# Side-chain swaps on a minibinder for a URO-D domain

The surface covered by the binder was a largely hydrophobic stretch of exposed strands, bordered by loops and helices. It belonged to a uroporphyrinogen decarboxylase (URO-D) domain-containing protein from Dialister invisus.

Target sequence: MAKEAIRLGADGIFFASQMSSYDVMDTELYLEYGKPYDLQVLEAAKEGWMNTVHAHGSNVMFDILSDYPANVFNWHAWETLPAIDEAKQLTGKCLMGGLNRTDITNCNRNAIRNQIYASYQLTGGRGLILTPGCVIRYPLNDAMLAYINTAKAFVENHMAL

Starting minibinder, 90 residues: GRSFPPPSELSNARLLLEFGGVLIRVLIPLPKGSAIGIFFRYPFPLKEALEVREELRKRLEELPEDASDEEIVKVINETLREFEERKKKQ

Every structure and binding outcome below was predicted by computation, and none was measured.

The binder's first strand paired with the target backbone from Asp11 to Phe14, and its third strand paired with Leu128, Leu130 and Ile136. Its two helices covered the flanks. Each step was compared with the current lead, initially the starting design.

## 1. Binder positions 34 and 80

Isoleucine went in place of Ser34, and methionine in place of Leu80. The serine had hydrogen-bonded to target Tyr120 and touched Leu128, while the leucine had rested on target Tyr138.

The computed verdict was beneficial, and this variant became the current lead. Ile34 lay against target Tyr120, Gly125, Leu128 and Val155, and Met80 stayed on Tyr138. Fuller nonpolar packing may have outweighed the lost hydrogen bond, although neither swap was tested alone.

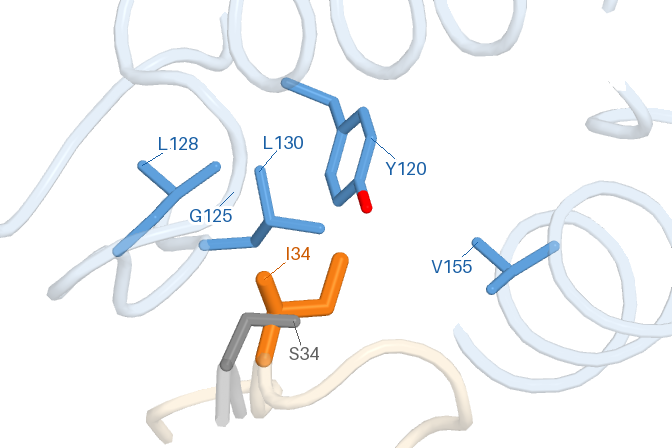
Isoleucine (orange) in place of Ser34 (gray), with target Tyr120, Gly125, Leu128, Leu130 and Val155 (blue). Throughout, dashed lines are the polar contacts of just the one model drawn; only those that persist from model to model count as bonds in the text.

## 2. Binder positions 18 and 53

This step put aspartate in place of Glu18 and tryptophan in place of Arg53. Glu18 had touched target Phe14. Arg53, on the first helix, had formed a salt bridge with target Asp11 and a hydrogen bond to the Gly9 backbone.

The pair was predicted to underperform the current lead and was dropped. No reliable bound arrangement emerged. Tryptophan could not form a salt bridge, but either swap might have been responsible.

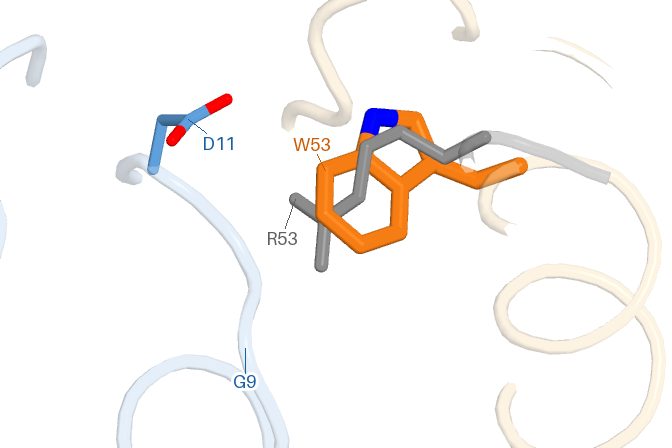
Tryptophan in place of Arg53, with target Gly9 and Asp11.

## 3. Binder positions 18 and 34

Aspartate in place of Glu18, the neighbor of target Phe14, was now combined with glycine in place of Ile34, which had filled the patch around target Tyr120 and Leu128.

With both in place, predicted binding was weaker than for the current lead, which stood. The binder's placement was again uncertain. Glycine removed a hydrophobic side chain and probably loosened the strand, though the aspartate was a suspect too.

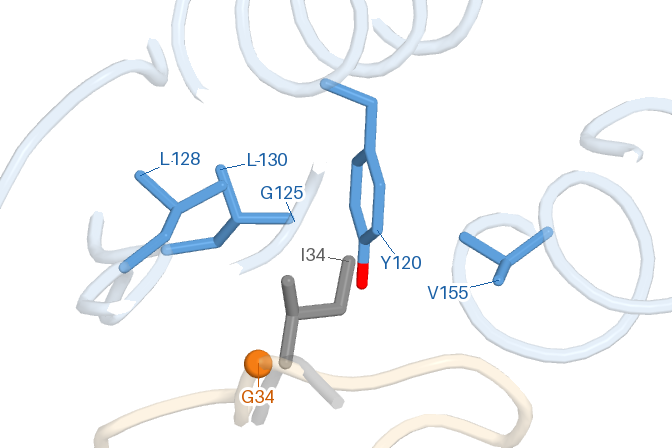
Glycine in place of Ile34, with target Tyr120, Gly125, Leu128, Leu130 and Val155.

## 4. Binder positions 4 and 77

The swaps were glutamate in place of Phe4 and glutamine in place of Asn77. Phe4 had nestled among target Trp49, Met50, Asn71, Val72 and Cys94. Asn77 had touched target Pro139 and Leu140, hydrogen-bonding to the latter's backbone.

The modelled effect was detrimental, and neither swap was kept. The complex could not be modelled with confidence. A charge may have suited the mostly nonpolar pocket poorly, or the longer amide may have overshot its partner.

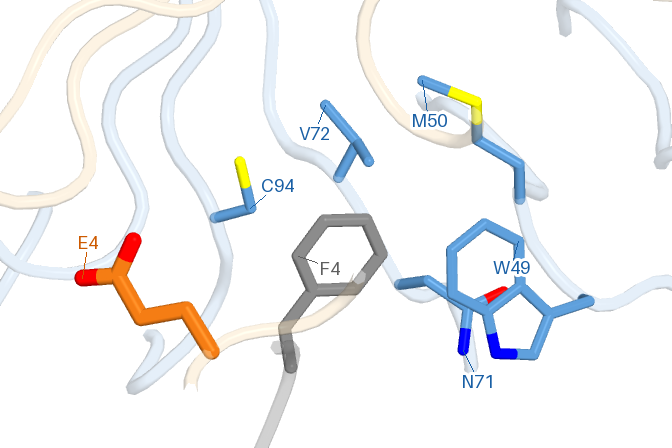
Glutamate in place of Phe4, with the variant laid onto the earlier design's pose beside target Trp49, Met50, Asn71, Val72 and Cys94.

## 5. Binder position 16

Valine went in place of Leu16, a first-strand residue that had contacted target Asp11 through Phe14, along with Met50.

This swap was predicted to outperform the current lead and was carried forward. Val16 retained Gly12, Ile13 and Phe14, and binder Arg25 gained a hydrogen bond to target Thr52. Beta-branched residues favor strands, so valine may have steadied the pairing despite touching less.

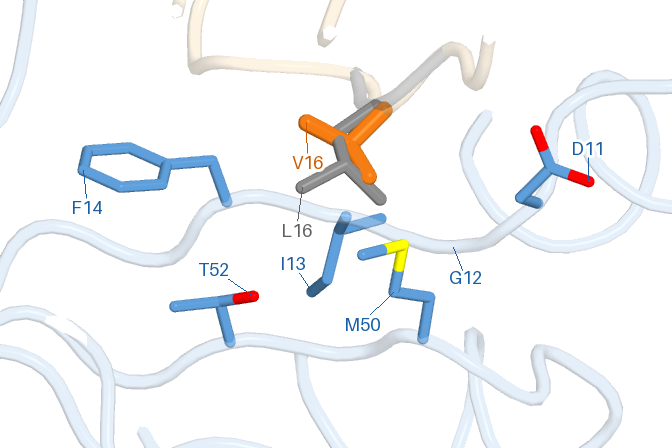
Valine in place of Leu16, with target Asp11, Gly12, Ile13, Phe14, Met50 and Thr52.

## 6. Binder positions 16 and 53

Proline went in place of Val16, which had lain along target Gly12 to Phe14, and lysine in place of Arg53, the partner of target Gly9 and Asp11.

With these in place, computed binding was far weaker than for the current lead, and both were discarded. The binder shifted, and Pro16 had no persistent target contact. Lys53 still paired with Asp11 but lost Gly9. Proline lacks an amide hydrogen and may have distorted the strand.

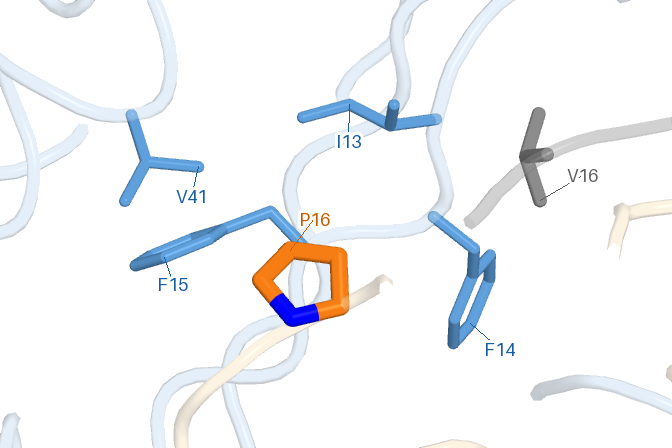
Proline in place of Val16, with the old binder laid onto the new pose beside target Ile13, Phe14, Phe15 and Val41.

## 7. Binder positions 19 and 69

This step tried histidine in place of Phe19, which had only grazed target Phe14, and tyrosine in place of Asp69. The aspartate had touched target Ile148, hydrogen-bonded to the Asn149 backbone and formed a salt bridge with Lys152.

The predicted verdict was detrimental, so the current lead stayed. His19 remained peripheral, while Tyr69 touched the same residues as the aspartate without either polar bond. Those losses, the ring's bulk or the histidine could each have contributed.

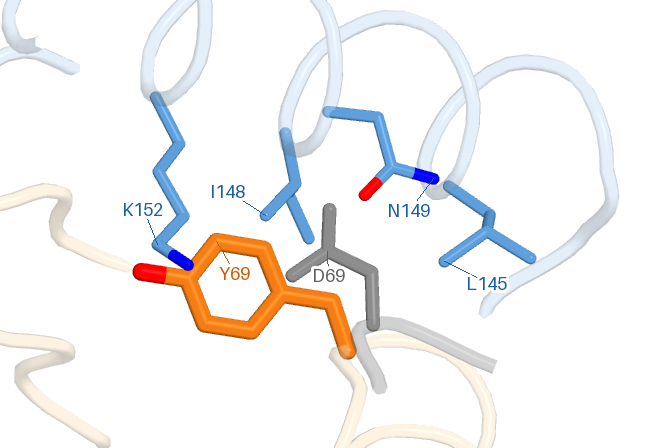
Tyrosine in place of Asp69, with target Leu145, Ile148, Asn149 and Lys152.

## 8. Binder positions 18 and 35

Valine went in place of Glu18, beside target Phe14, and glycine in place of Ala35, whose backbone had paired with target Leu130.

The set was predicted to fall far short of the current lead and was abandoned. It gave no trustworthy binding geometry. Glycine can make the same backbone bonds, but its flexibility may have destabilized the strand. Valine's share remained unknown.

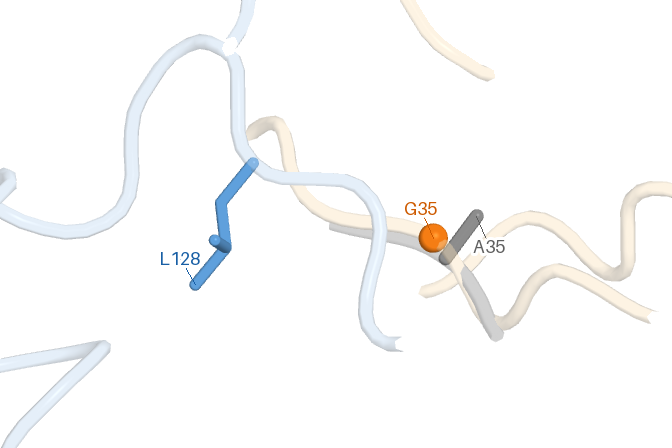
Glycine in place of Ala35, with target Leu128.

## 9. Binder position 28

Tyrosine went in place of Ile28, a second-strand residue that had leaned on target Ile148.

With tyrosine in place, expected binding was far weaker than for the current lead, so isoleucine stayed. Tyr28 kept Ile148 and even added a hydrogen bond to target Lys152. Far away, binder Pro7 lost target Gly127 and Ile129. The local contacts did not explain the drop, though the larger ring may have disturbed the binder's seating.

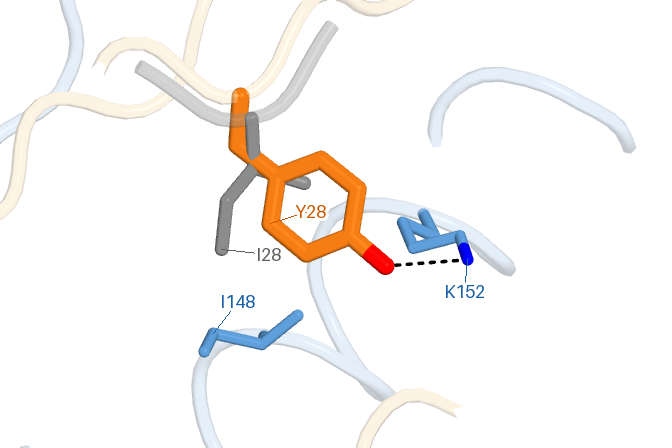
Tyrosine in place of Ile28, with target Ile148 and Lys152.

## 10. Binder positions 10 and 84

The swaps were methionine in place of Leu10, which had rested on target Trp49, and lysine in place of Glu84, which had just brushed target Tyr138.

The computed verdict was strongly detrimental, and both were rejected. Lys84 reached Tyr138, but Met10 made no lasting target contact, and binder Pro7 again left Gly127 and Ile129. The amino-terminal loop may have lost an anchor, although the charge reversal could also have mattered.

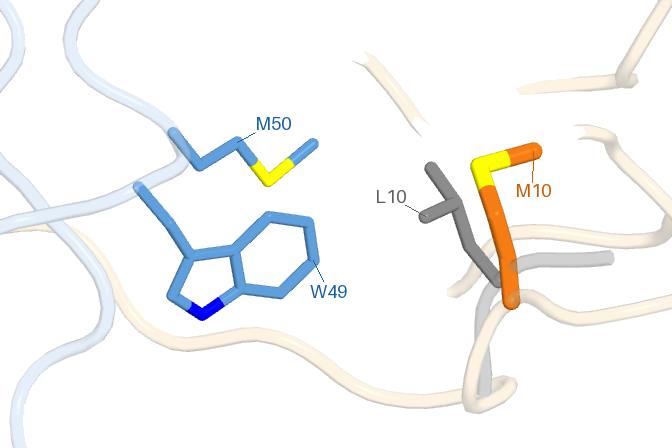
Methionine in place of Leu10, with target Trp49 and Met50.

## 11. Binder positions 39 and 69

Proline went in place of Phe39, and serine in place of Asp69. Phe39 had touched target Met96, Thr131 and Cys134 and paired with the Ile136 backbone. Asp69 had engaged target Ile148, Asn149 and Lys152.

The pair was predicted to outperform the current lead and replaced it. Pro39 sat against target Pro132, Cys134 and Ile136 and preserved the backbone bond, presumably through its carbonyl. Ser69 touched only Asn149, so the Lys152 salt bridge appeared dispensable here. Proline may have fixed a shape matching the target loop, but the credit could not be divided.

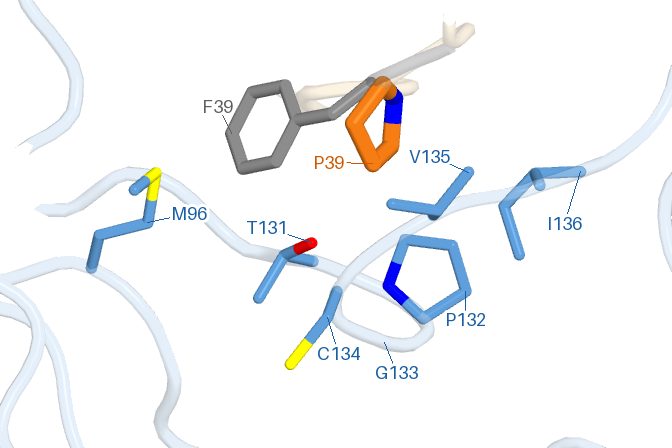
Proline in place of Phe39, with target Met96 and the stretch from Thr131 to Ile136.

## 12. Binder position 18

Alanine went in place of Glu18, the loop residue lying against target Phe14.

With alanine in place, predicted binding was stronger than for the current lead, and the swap was kept. Ala18 still touched Phe14, and binder Arg25 regained the bond to target Thr52 that it had lost in step 11. A small, uncharged group probably cost less to bury beside the ring. Aspartate and valine had appeared only alongside other swaps, so their own effects stayed unresolved.

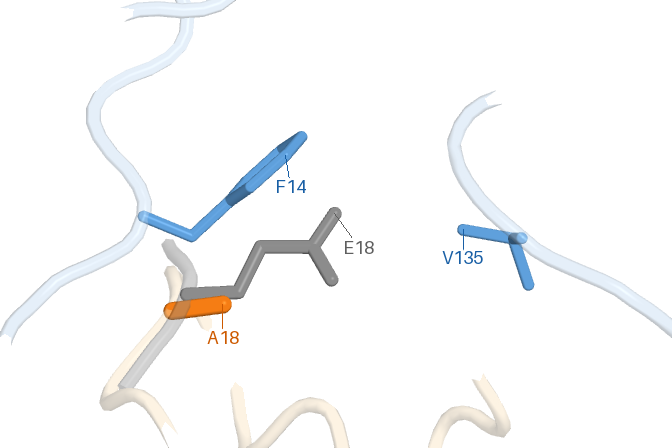
Alanine in place of Glu18, with target Phe14 and Val135.

## 13. Binder position 84

This step put alanine in place of Glu84, which by then rested against target Tyr138.

The modelled effect was detrimental, and glutamate was retained. Ala84 scarcely reached the ring, suggesting that length helped here. Lysine had also reached it in step 10, so contact alone did not guarantee a favorable prediction.

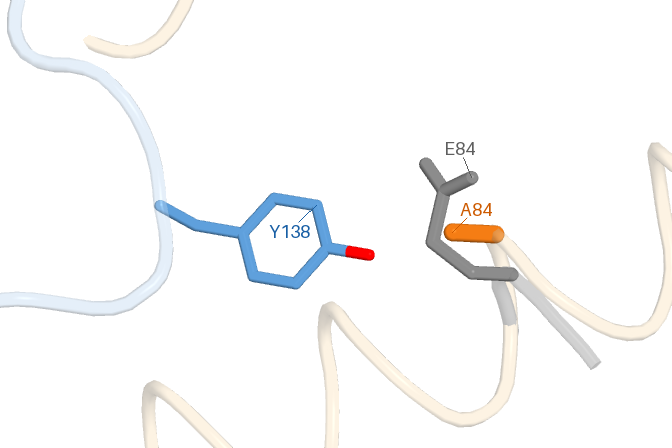
Alanine in place of Glu84, with target Tyr138.

## 14. Binder position 53

Lysine alone went in place of Arg53, which had bonded to target Asp11 and the Gly9 backbone.

The variant was predicted to roughly match the current lead, which kept its arginine. Lys53 held no consistent target contact, so those polar bonds apparently added little. This pointed to proline as the likelier cause of the drop in step 6.

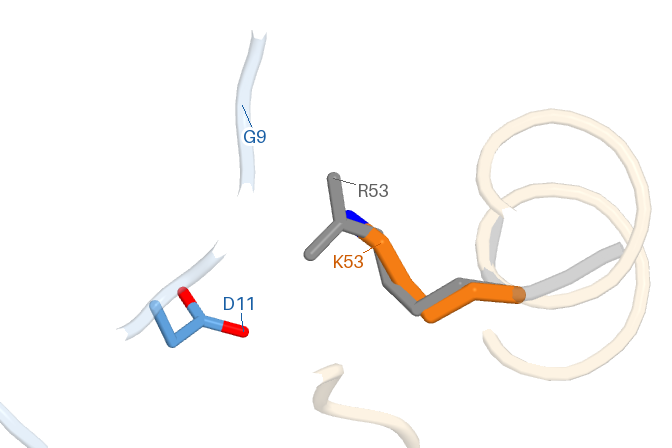
Lysine in place of Arg53, with target Gly9 and Asp11.

## 15. Binder position 80

Tryptophan went in place of Met80, on the second helix against target Tyr138.

With tryptophan in place, computed binding was far weaker than for the current lead, and methionine stayed. Trp80 still touched Tyr138, but distant binder Leu17 lost target Met1, Ala2 and Ile13. The bulky ring may have tilted the binder.

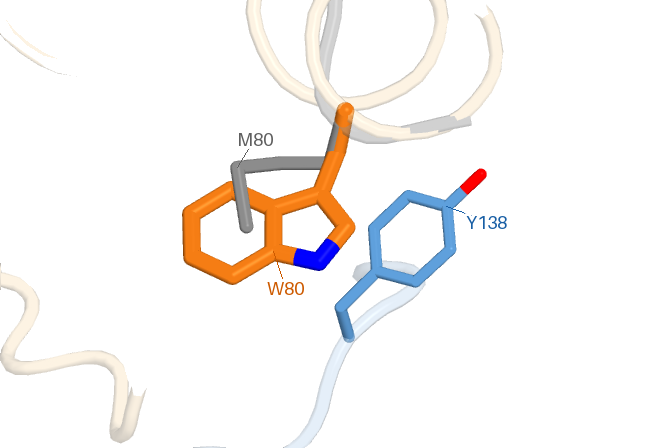
Tryptophan in place of Met80, with target Tyr138.

## What this target wants from a binder

The overall best design came from step 12 and carried Val16, Ala18, Ile34, Pro39, Ser69 and Met80. Its modelled interface was confident, and it was predicted to bind far better than the start.

Final sequence: GRSFPPPSELSNARLVLAFGGVLIRVLIPLPKGIAIGIPFRYPFPLKEALEVREELRKRLEELPEDASSEEIVKVINETMREFEERKKKQ

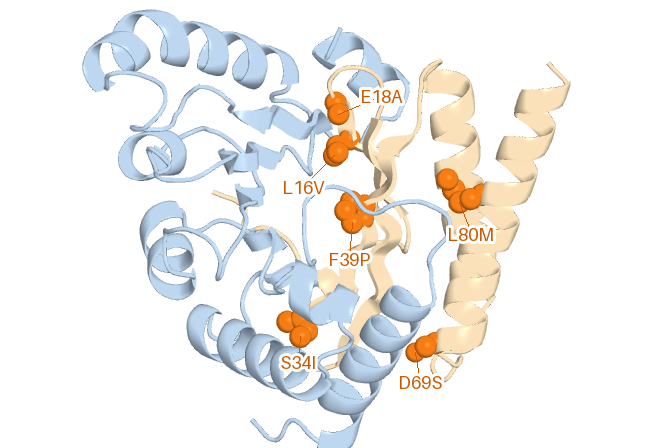
The whole final complex, with the target pale blue, the binder pale orange and side chains that differ from the start as orange spheres.

The predictions favored a binder anchored by backbone pairing, with positions 15 and 17 along target Asp11 to Phe14, and positions 35, 37 and 39 along target Leu128, Leu130 and Ile136. Compact nonpolar side chains suited the surrounding surface: valine at 16 and alanine at 18 by target Phe14, and isoleucine at 28 by Ile148. Binder Phe4 filled the pocket by target Met50 and Val72, while Met80 and the long Glu84 covered Tyr138. Isoleucine at 34, methionine at 80, proline at 39 and serine at 69 were supported only in paired swaps.

The predictions argued most clearly against large aromatic rings at 28 and 80 and alanine at 84. More tentatively, they disfavored proline at 16, glycine at 34 or 35, and a charge at 4. Close fit and well-formed strands appeared to matter more than the salt bridges at the rim.